# Fitting a nanobody to the sulfurtransferase TusA

A lone histidine, set in a loop, is the only aromatic residue of this site on the sulfurtransferase TusA. The site also includes strands that mix leucines with polar side chains. All structures and binding effects described here were computed, and would need experiments to confirm them.

Target: MSDPHAAFLPARPAPTADGVDDSHGPALRIDTRGMHCPQPMLRLRKAIARSAPGRLLVLAVDDPVAFESLADALPALPVQLLGSQRDGACRIYTLLRR

Starting nanobody: QVQLVESGGGLVQAGGSLRLSCAASGFTFSINYRGWYRQAPGKQRELVAAITRRSTTFYADFVEGRFTISRGNAKNTVYLQMNSLSVEDTAVYYCATVRLIGSWHVQMYWGQGTQVTVSS

In silico complex, binder last:
Amino acid sequence: MSDPHAAFLPARPAPTADGVDDSHGPALRIDTRGMHCPQPMLRLRKAIARSAPGRLLVLAVDDPVAFESLADALPALPVQLLGSQRDGACRIYTLLRR
Amino acid sequence: QVQLVESGGGLVQAGGSLRLSCAASGFTFSINYRGWYRQAPGKQRELVAAITRRSTTFYADFVEGRFTISRGNAKNTVYLQMNSLSVEDTAVYYCATVRLIGSWHVQMYWGQGTQVTVSS
């Protein structure tokens, strides 16, 4: 059972294969913590370009300047925001590749 | 605890129609996403259609207007109406949802799948 008080942004998992198709399997994780504008947007665009429609993307950002640029850019990207969460200075965006 | 159950698959002639259903039960969190995916033998699982909590819909390019996704609020059920089926639509069709609690390990839930077979 999940611990609701556990950290929401653990260390990046090592690639562990269980035979699941990565194009439509677990969410693609885009960790930009410690990066500054424009790096979070560039990393997101690269991940979008290599993702098939229906892939879930999880983006972590802790640069406040990037928060505004993401808010402005997301509606024009081929993604749908499914939700977001704050964890201190970090925001975690869950996105569906369209 | 979340259970997704697909139904409505079967054998149909090319040009025919099927309606798939995905019933969700046992969930203790808000469902923000329901998707239909398919997997043919030797191919990767691919998105067919999806619908969000706010009823925004998405379709893969290959659908070409032939399928319609919809949601029945009272039953927590999502439907895929498939018209003008061709042999290329033969696949196992899966319903999926996602748990959005803000976790870095976002959890995706899959049904068991329902076979759709289109005969020429």

Numbering is sequential along each chain and follows no antibody scheme. Each candidate was made from the incumbent, the best design so far.

## 1. R53N

The R53N candidate was predicted to be a worse binder. In CDR2, R53 had made no stable contact with the target, and the variant could not be placed reliably, so contacts did not explain the loss.

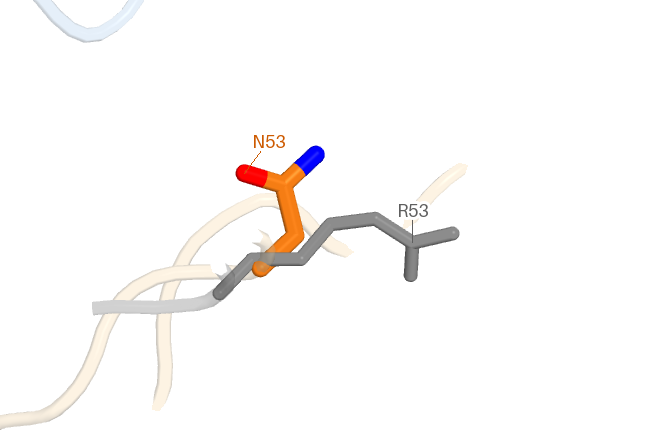
R53N is shown with the old side chain gray and the new one orange; target residues, blue in close-ups, are too distant to appear here. The close-ups each come from a single predicted structure, whose polar contacts are dashed; the text follows the consensus of the predictions, so the two can differ.

## 2. A50M

Compared with the incumbent, the binder carrying A50M showed a loss of computed affinity. In CDR2, A50 had only grazed target L96. A long methionine may have crowded that spot, although the variant's placement was too uncertain to tell.

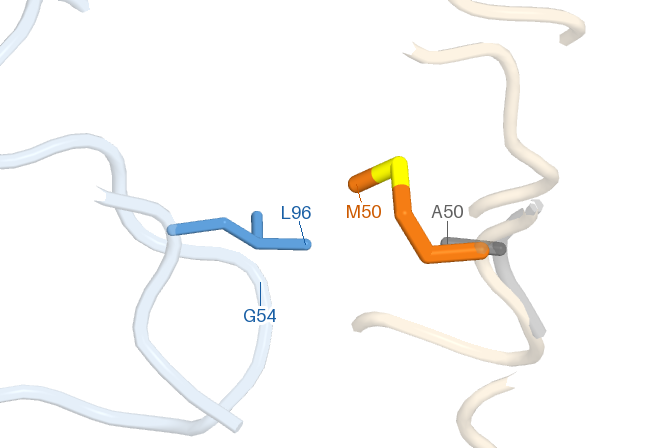
A50M is laid onto the earlier pose beside target G54 and L96.

## 3. F58N+R99S

For F58N+R99S, modelled binding was weaker than the incumbent's. The CDR2 ring of F58 had rested against target Q80, L96 and R98, whereas R99 in CDR3 had no lasting partner. No dependable pose emerged, but a small, polar asparagine would plausibly cover that patch poorly.

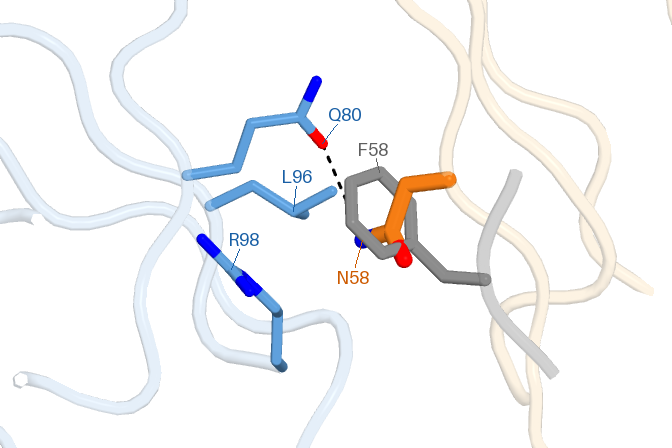
F58N is shown with target Q80, L96 and R98.

## 4. G102L+S103N+H105N

The predicted effect of G102L+S103N+H105N was unfavorable. In CDR3, the G102 backbone had hydrogen-bonded to target Q85, while S103 and H105 brushed target Q85 and R29, respectively. Losing glycine's flexibility may have strained the loop, but the new pose was uncertain and no edit was isolated.

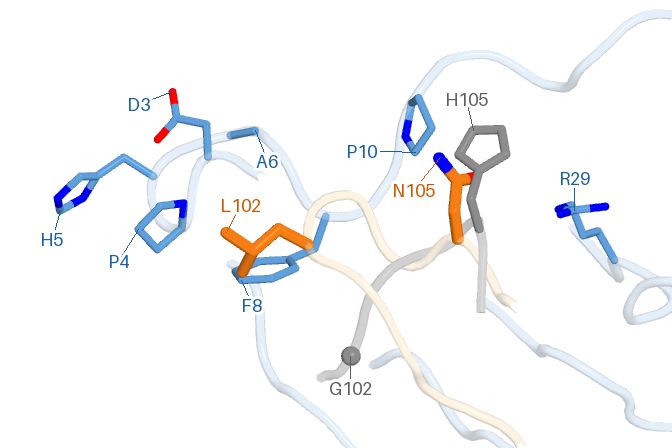
H105N and G102L are laid onto the earlier pose, with target residues including H5, F8 and R29.

## 5. T52V

The T52V variant was a keeper, predicted to bind better, and became the incumbent. In CDR2, threonine had only skimmed target Q80 and L82, whereas valine packed against both. Exchanging a hydroxyl for a methyl probably suited the nonpolar leucine. The pose shifted, costing binder W104 its backbone hydrogen bond to target R29 and its contact with target I30.

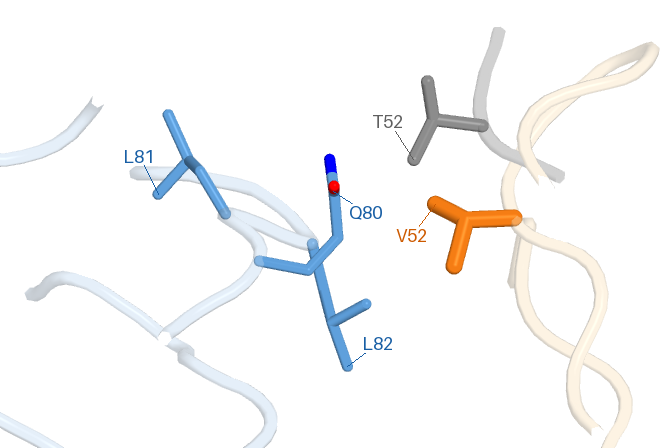
T52V is shown with target Q80, L81 and L82.

## 6. F58I+Q107R

Carrying F58I+Q107R, the nanobody was expected to bind more strongly, and both edits were kept. F58 had by then leaned on target R98, and isoleucine instead met target Q80. Position 107 in CDR3 had no stable contact before or after. As the pose moved, binder W104 regained target I30 and binder M108 reached target P26, so the benefit may have been indirect.

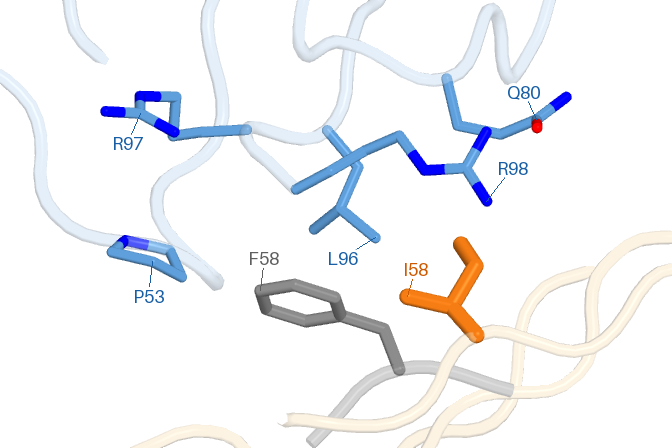
F58I is shown with target residues including Q80, L96 and R98.

## 7. Y33P+V52L+W104Y

The Y33P+V52L+W104Y candidate was predicted to be a far worse binder. Y33 in CDR1 had covered target L82 and L96, and V52 had met target L82. W104 in CDR3 had spread over target R29, I30, D31, V58, A60 and I92. The variant found no convincing pose, perhaps because both packing regions were disturbed together.

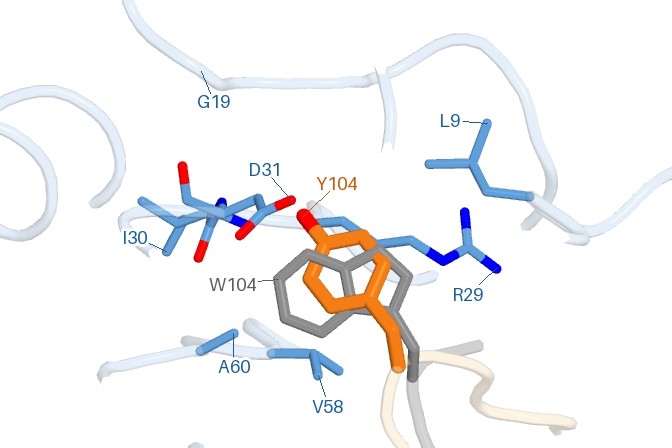
W104Y is shown with target residues including R29, D31, V58 and A60.

## 8. R53N

Against the current incumbent, R53N showed essentially no change in computed affinity, and was not adopted. R53 had acquired a hydrogen bond to the backbone of target L81, whereas asparagine, in a shifted pose, merely grazed target L82. The contacts did not explain why the same edit had cost more in the starting design.

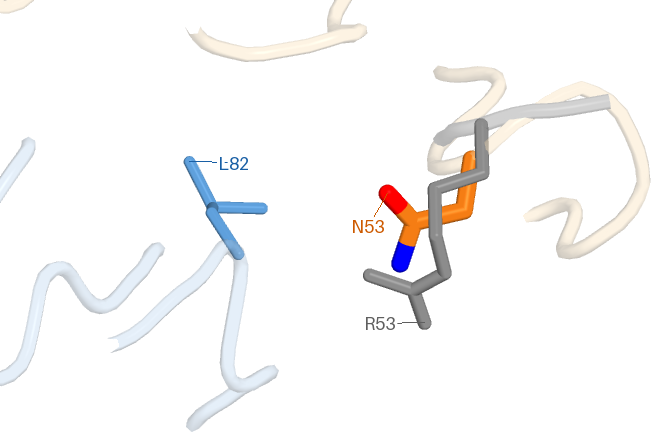
R53N is shown beside target L82, with the old binder laid onto the new pose.

## 9. Y33F+W104K+V106A

For Y33F+W104K+V106A, modelled binding was far weaker than the incumbent's. Y33F kept the ring that had met target L82 and L96, but W104K replaced a broad aromatic surface with a charged chain, and V106A shortened the CDR3 side chain resting on target V58. Lost CDR3 packing was a plausible cause, with no reliable pose to confirm it.

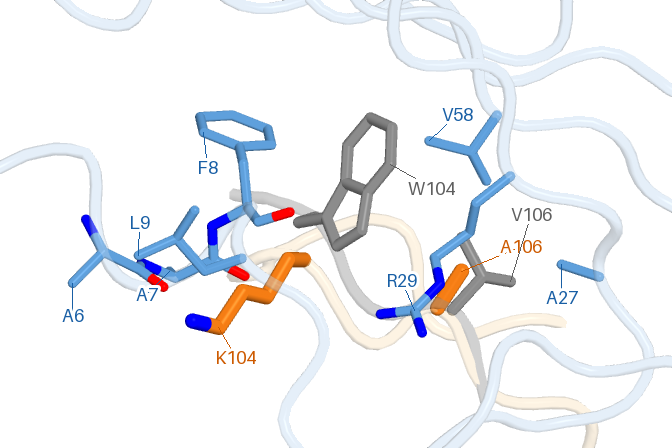
W104K and V106A are laid onto the earlier pose, with target residues including A27, R29 and V58.

## 10. M108L

The predicted effect of M108L was favorable, and the edit was carried forward. This CDR3 methionine had touched target P26 and L56, and leucine retained the latter. In the adjusted pose, binder V106 formed a backbone-to-backbone hydrogen bond with target A27, R107 met target P26, and framework W110 met target H24, while S103 lost its hold on target D87. The shorter, branched side chain may have let its neighbors settle along the target loop.

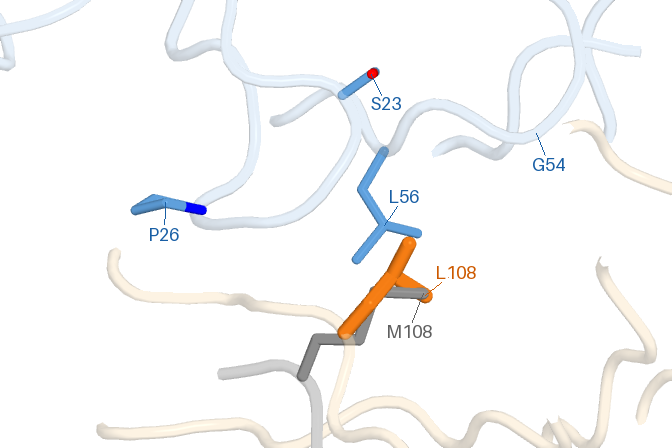
M108L is shown with target S23, P26, G54 and L56.

## 11. L100R+S103P+W104F

The L100R+S103P+W104F variant was predicted to bind better, and all three CDR3 edits were kept. L100 had hardly reached target Q85, but arginine lay against it and hydrogen-bonded to target Q85 and T94. Position 103 remained peripheral. F104 kept tryptophan's contacts with target A60 and I92, trading the others for target R33 and C90. A long hydrogen-bond donor seemed suited to the polar patch, although no edit could be credited alone.

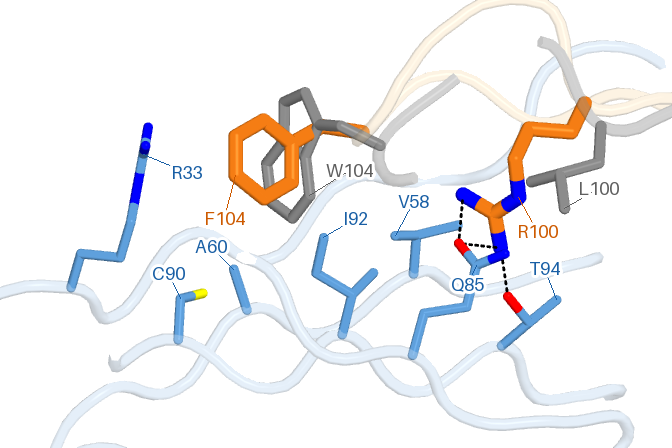
W104F and L100R are shown with target residues including R33, Q85, I92 and T94, with the old binder laid onto the new pose.

## 12. Y33D+I58L+R107K

Carrying Y33D+I58L+R107K, the nanobody was expected to bind far more weakly. D33 kept target L82 but lost L96, while L58 kept target Q80 and added R98. Binder R107 had by then formed a salt bridge with target D22 and lay against target G25 and P26. In the shifted pose lysine held none of these, suggesting that positive charge alone was insufficient.

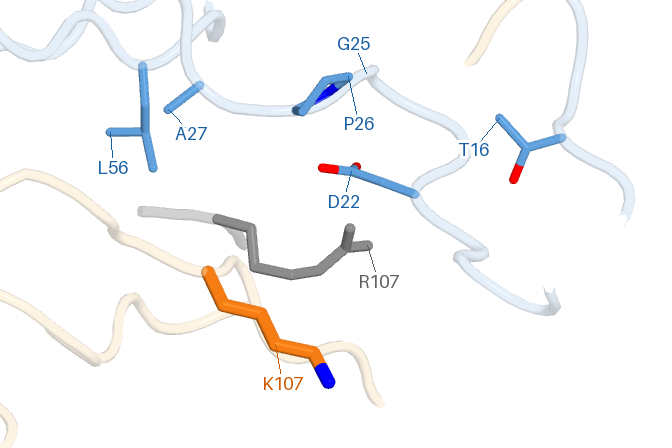
R107K is shown with target residues including D22, G25 and P26.

## 13. Y33F+V98E+R100Y

The Y33F+V98E+R100Y candidate was predicted to be a worse binder. F33 preserved the packing against target L82 and L96. In CDR3, glutamate gave up most of V98's contact with target L56, and Y100 bonded to target T94 but lost Q85. Either a charge beside leucine or the missing polar contact could have contributed.

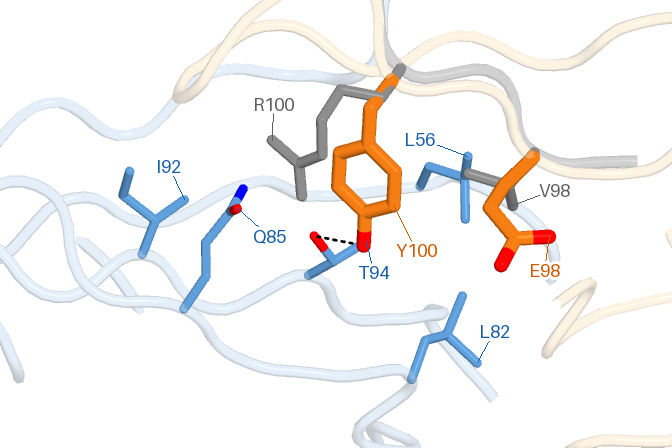
R100Y and V98E are shown with target residues including L56, Q85 and T94.

## 14. Y33E

Compared with the incumbent, the Y33E binder lost computed affinity. Glutamate still reached target L82 but no longer L96. Binder I31 also left target L82 and T94, and framework R45 lost its backbone hydrogen bond to target H24. This isolated edit suggested that the leucine pair preferred a broad, uncharged ring to a carboxylate.

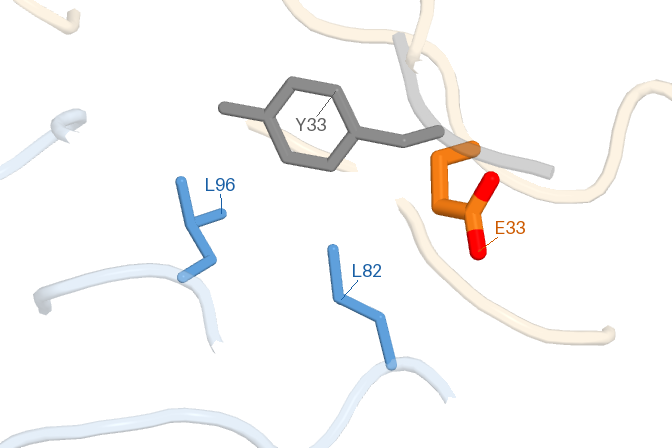
Y33E is shown with target L82 and L96.

## 15. T56Q+V98F+R107N

For T56Q+V98F+R107N, modelled binding was far weaker than the incumbent's. In CDR2, Q56 turned a glancing contact with target Q80 into a hydrogen bond, and F98 reached beyond target L56 to L82 and T94. However, N107 lost arginine's salt bridge and loop packing. The pose also shifted, detaching binder I31 and breaking R53's bond to the target L82 backbone. The new contacts apparently could not repay those losses.

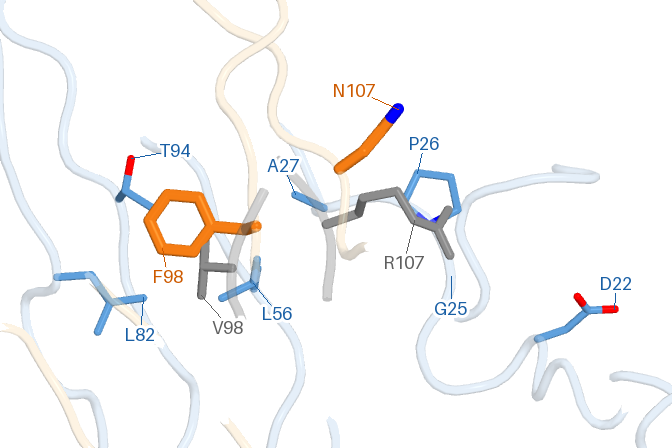
V98F and R107N are shown with target residues including D22, P26, L56 and L82.

## 16. Y33H+R100T

The predicted effect of Y33H+R100T was unfavorable. H33 stayed against target L82 and hydrogen-bonded to its backbone, but gave up target L96. T100 lost arginine's bonds to target Q85 and T94, probably for lack of reach. Either edit could have accounted for the decline.

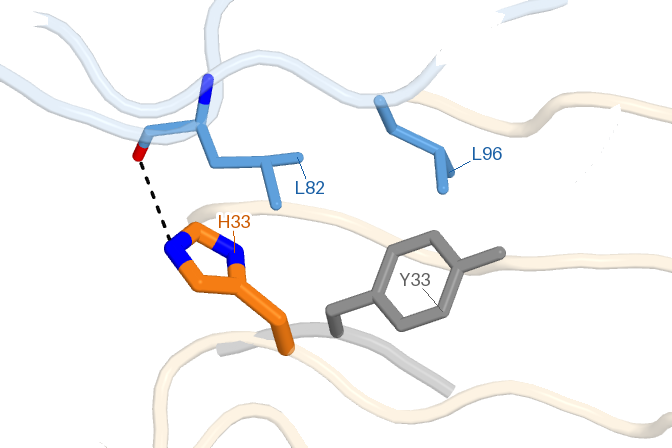
Y33H is shown with target L82 and L96.

## What TusA wants from a binder

The best design was candidate 11, carrying T52V+F58I+L100R+S103P+W104F+Q107R+M108L. It was predicted to bind far better than the starting nanobody, with a confidently modelled interface.

Final nanobody: QVQLVESGGGLVQAGGSLRLSCAASGFTFSINYRGWYRQAPGKQRELVAAIVRRSTTIYADFVEGRFTISRGNAKNTVYLQMNSLSVEDTAVYYCATVRRIGPFHVRLYWGQGTQVTVSS

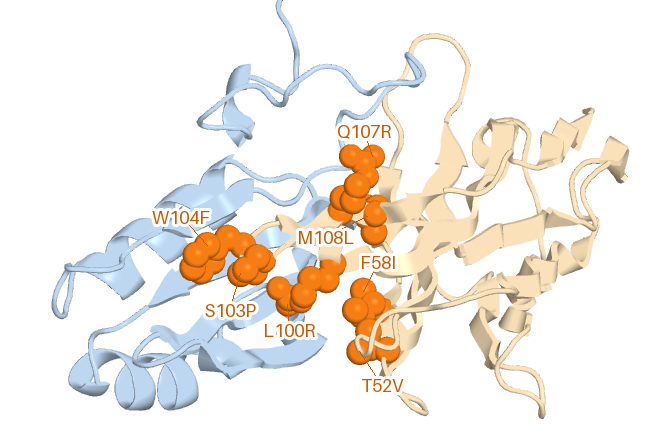
The final complex is shown with the target pale blue, the binder pale orange and side chains that differ from the start as orange spheres.

The predictions favored nonpolar cover for the target's strands: binder Y33 over target L82 and L96, V52 against target L82, and V98 and L108 on target L56. An aromatic F104 covered target A60 and I92, although its contribution was never isolated.

At the polar patches, the favored design used long arginines, with R100 reaching target Q85 and T94 and R107 pairing with target D22. The backbones of binder V106 and L108 bonded to those of target A27 and G25, respectively.

The predictions disfavored an acid at binder position 33 and methionine at 50. Less certainly, because those edits came in groups, they also argued against charge or bulk at 98, lysine at 104, and replacing the arginines at 100 and 107.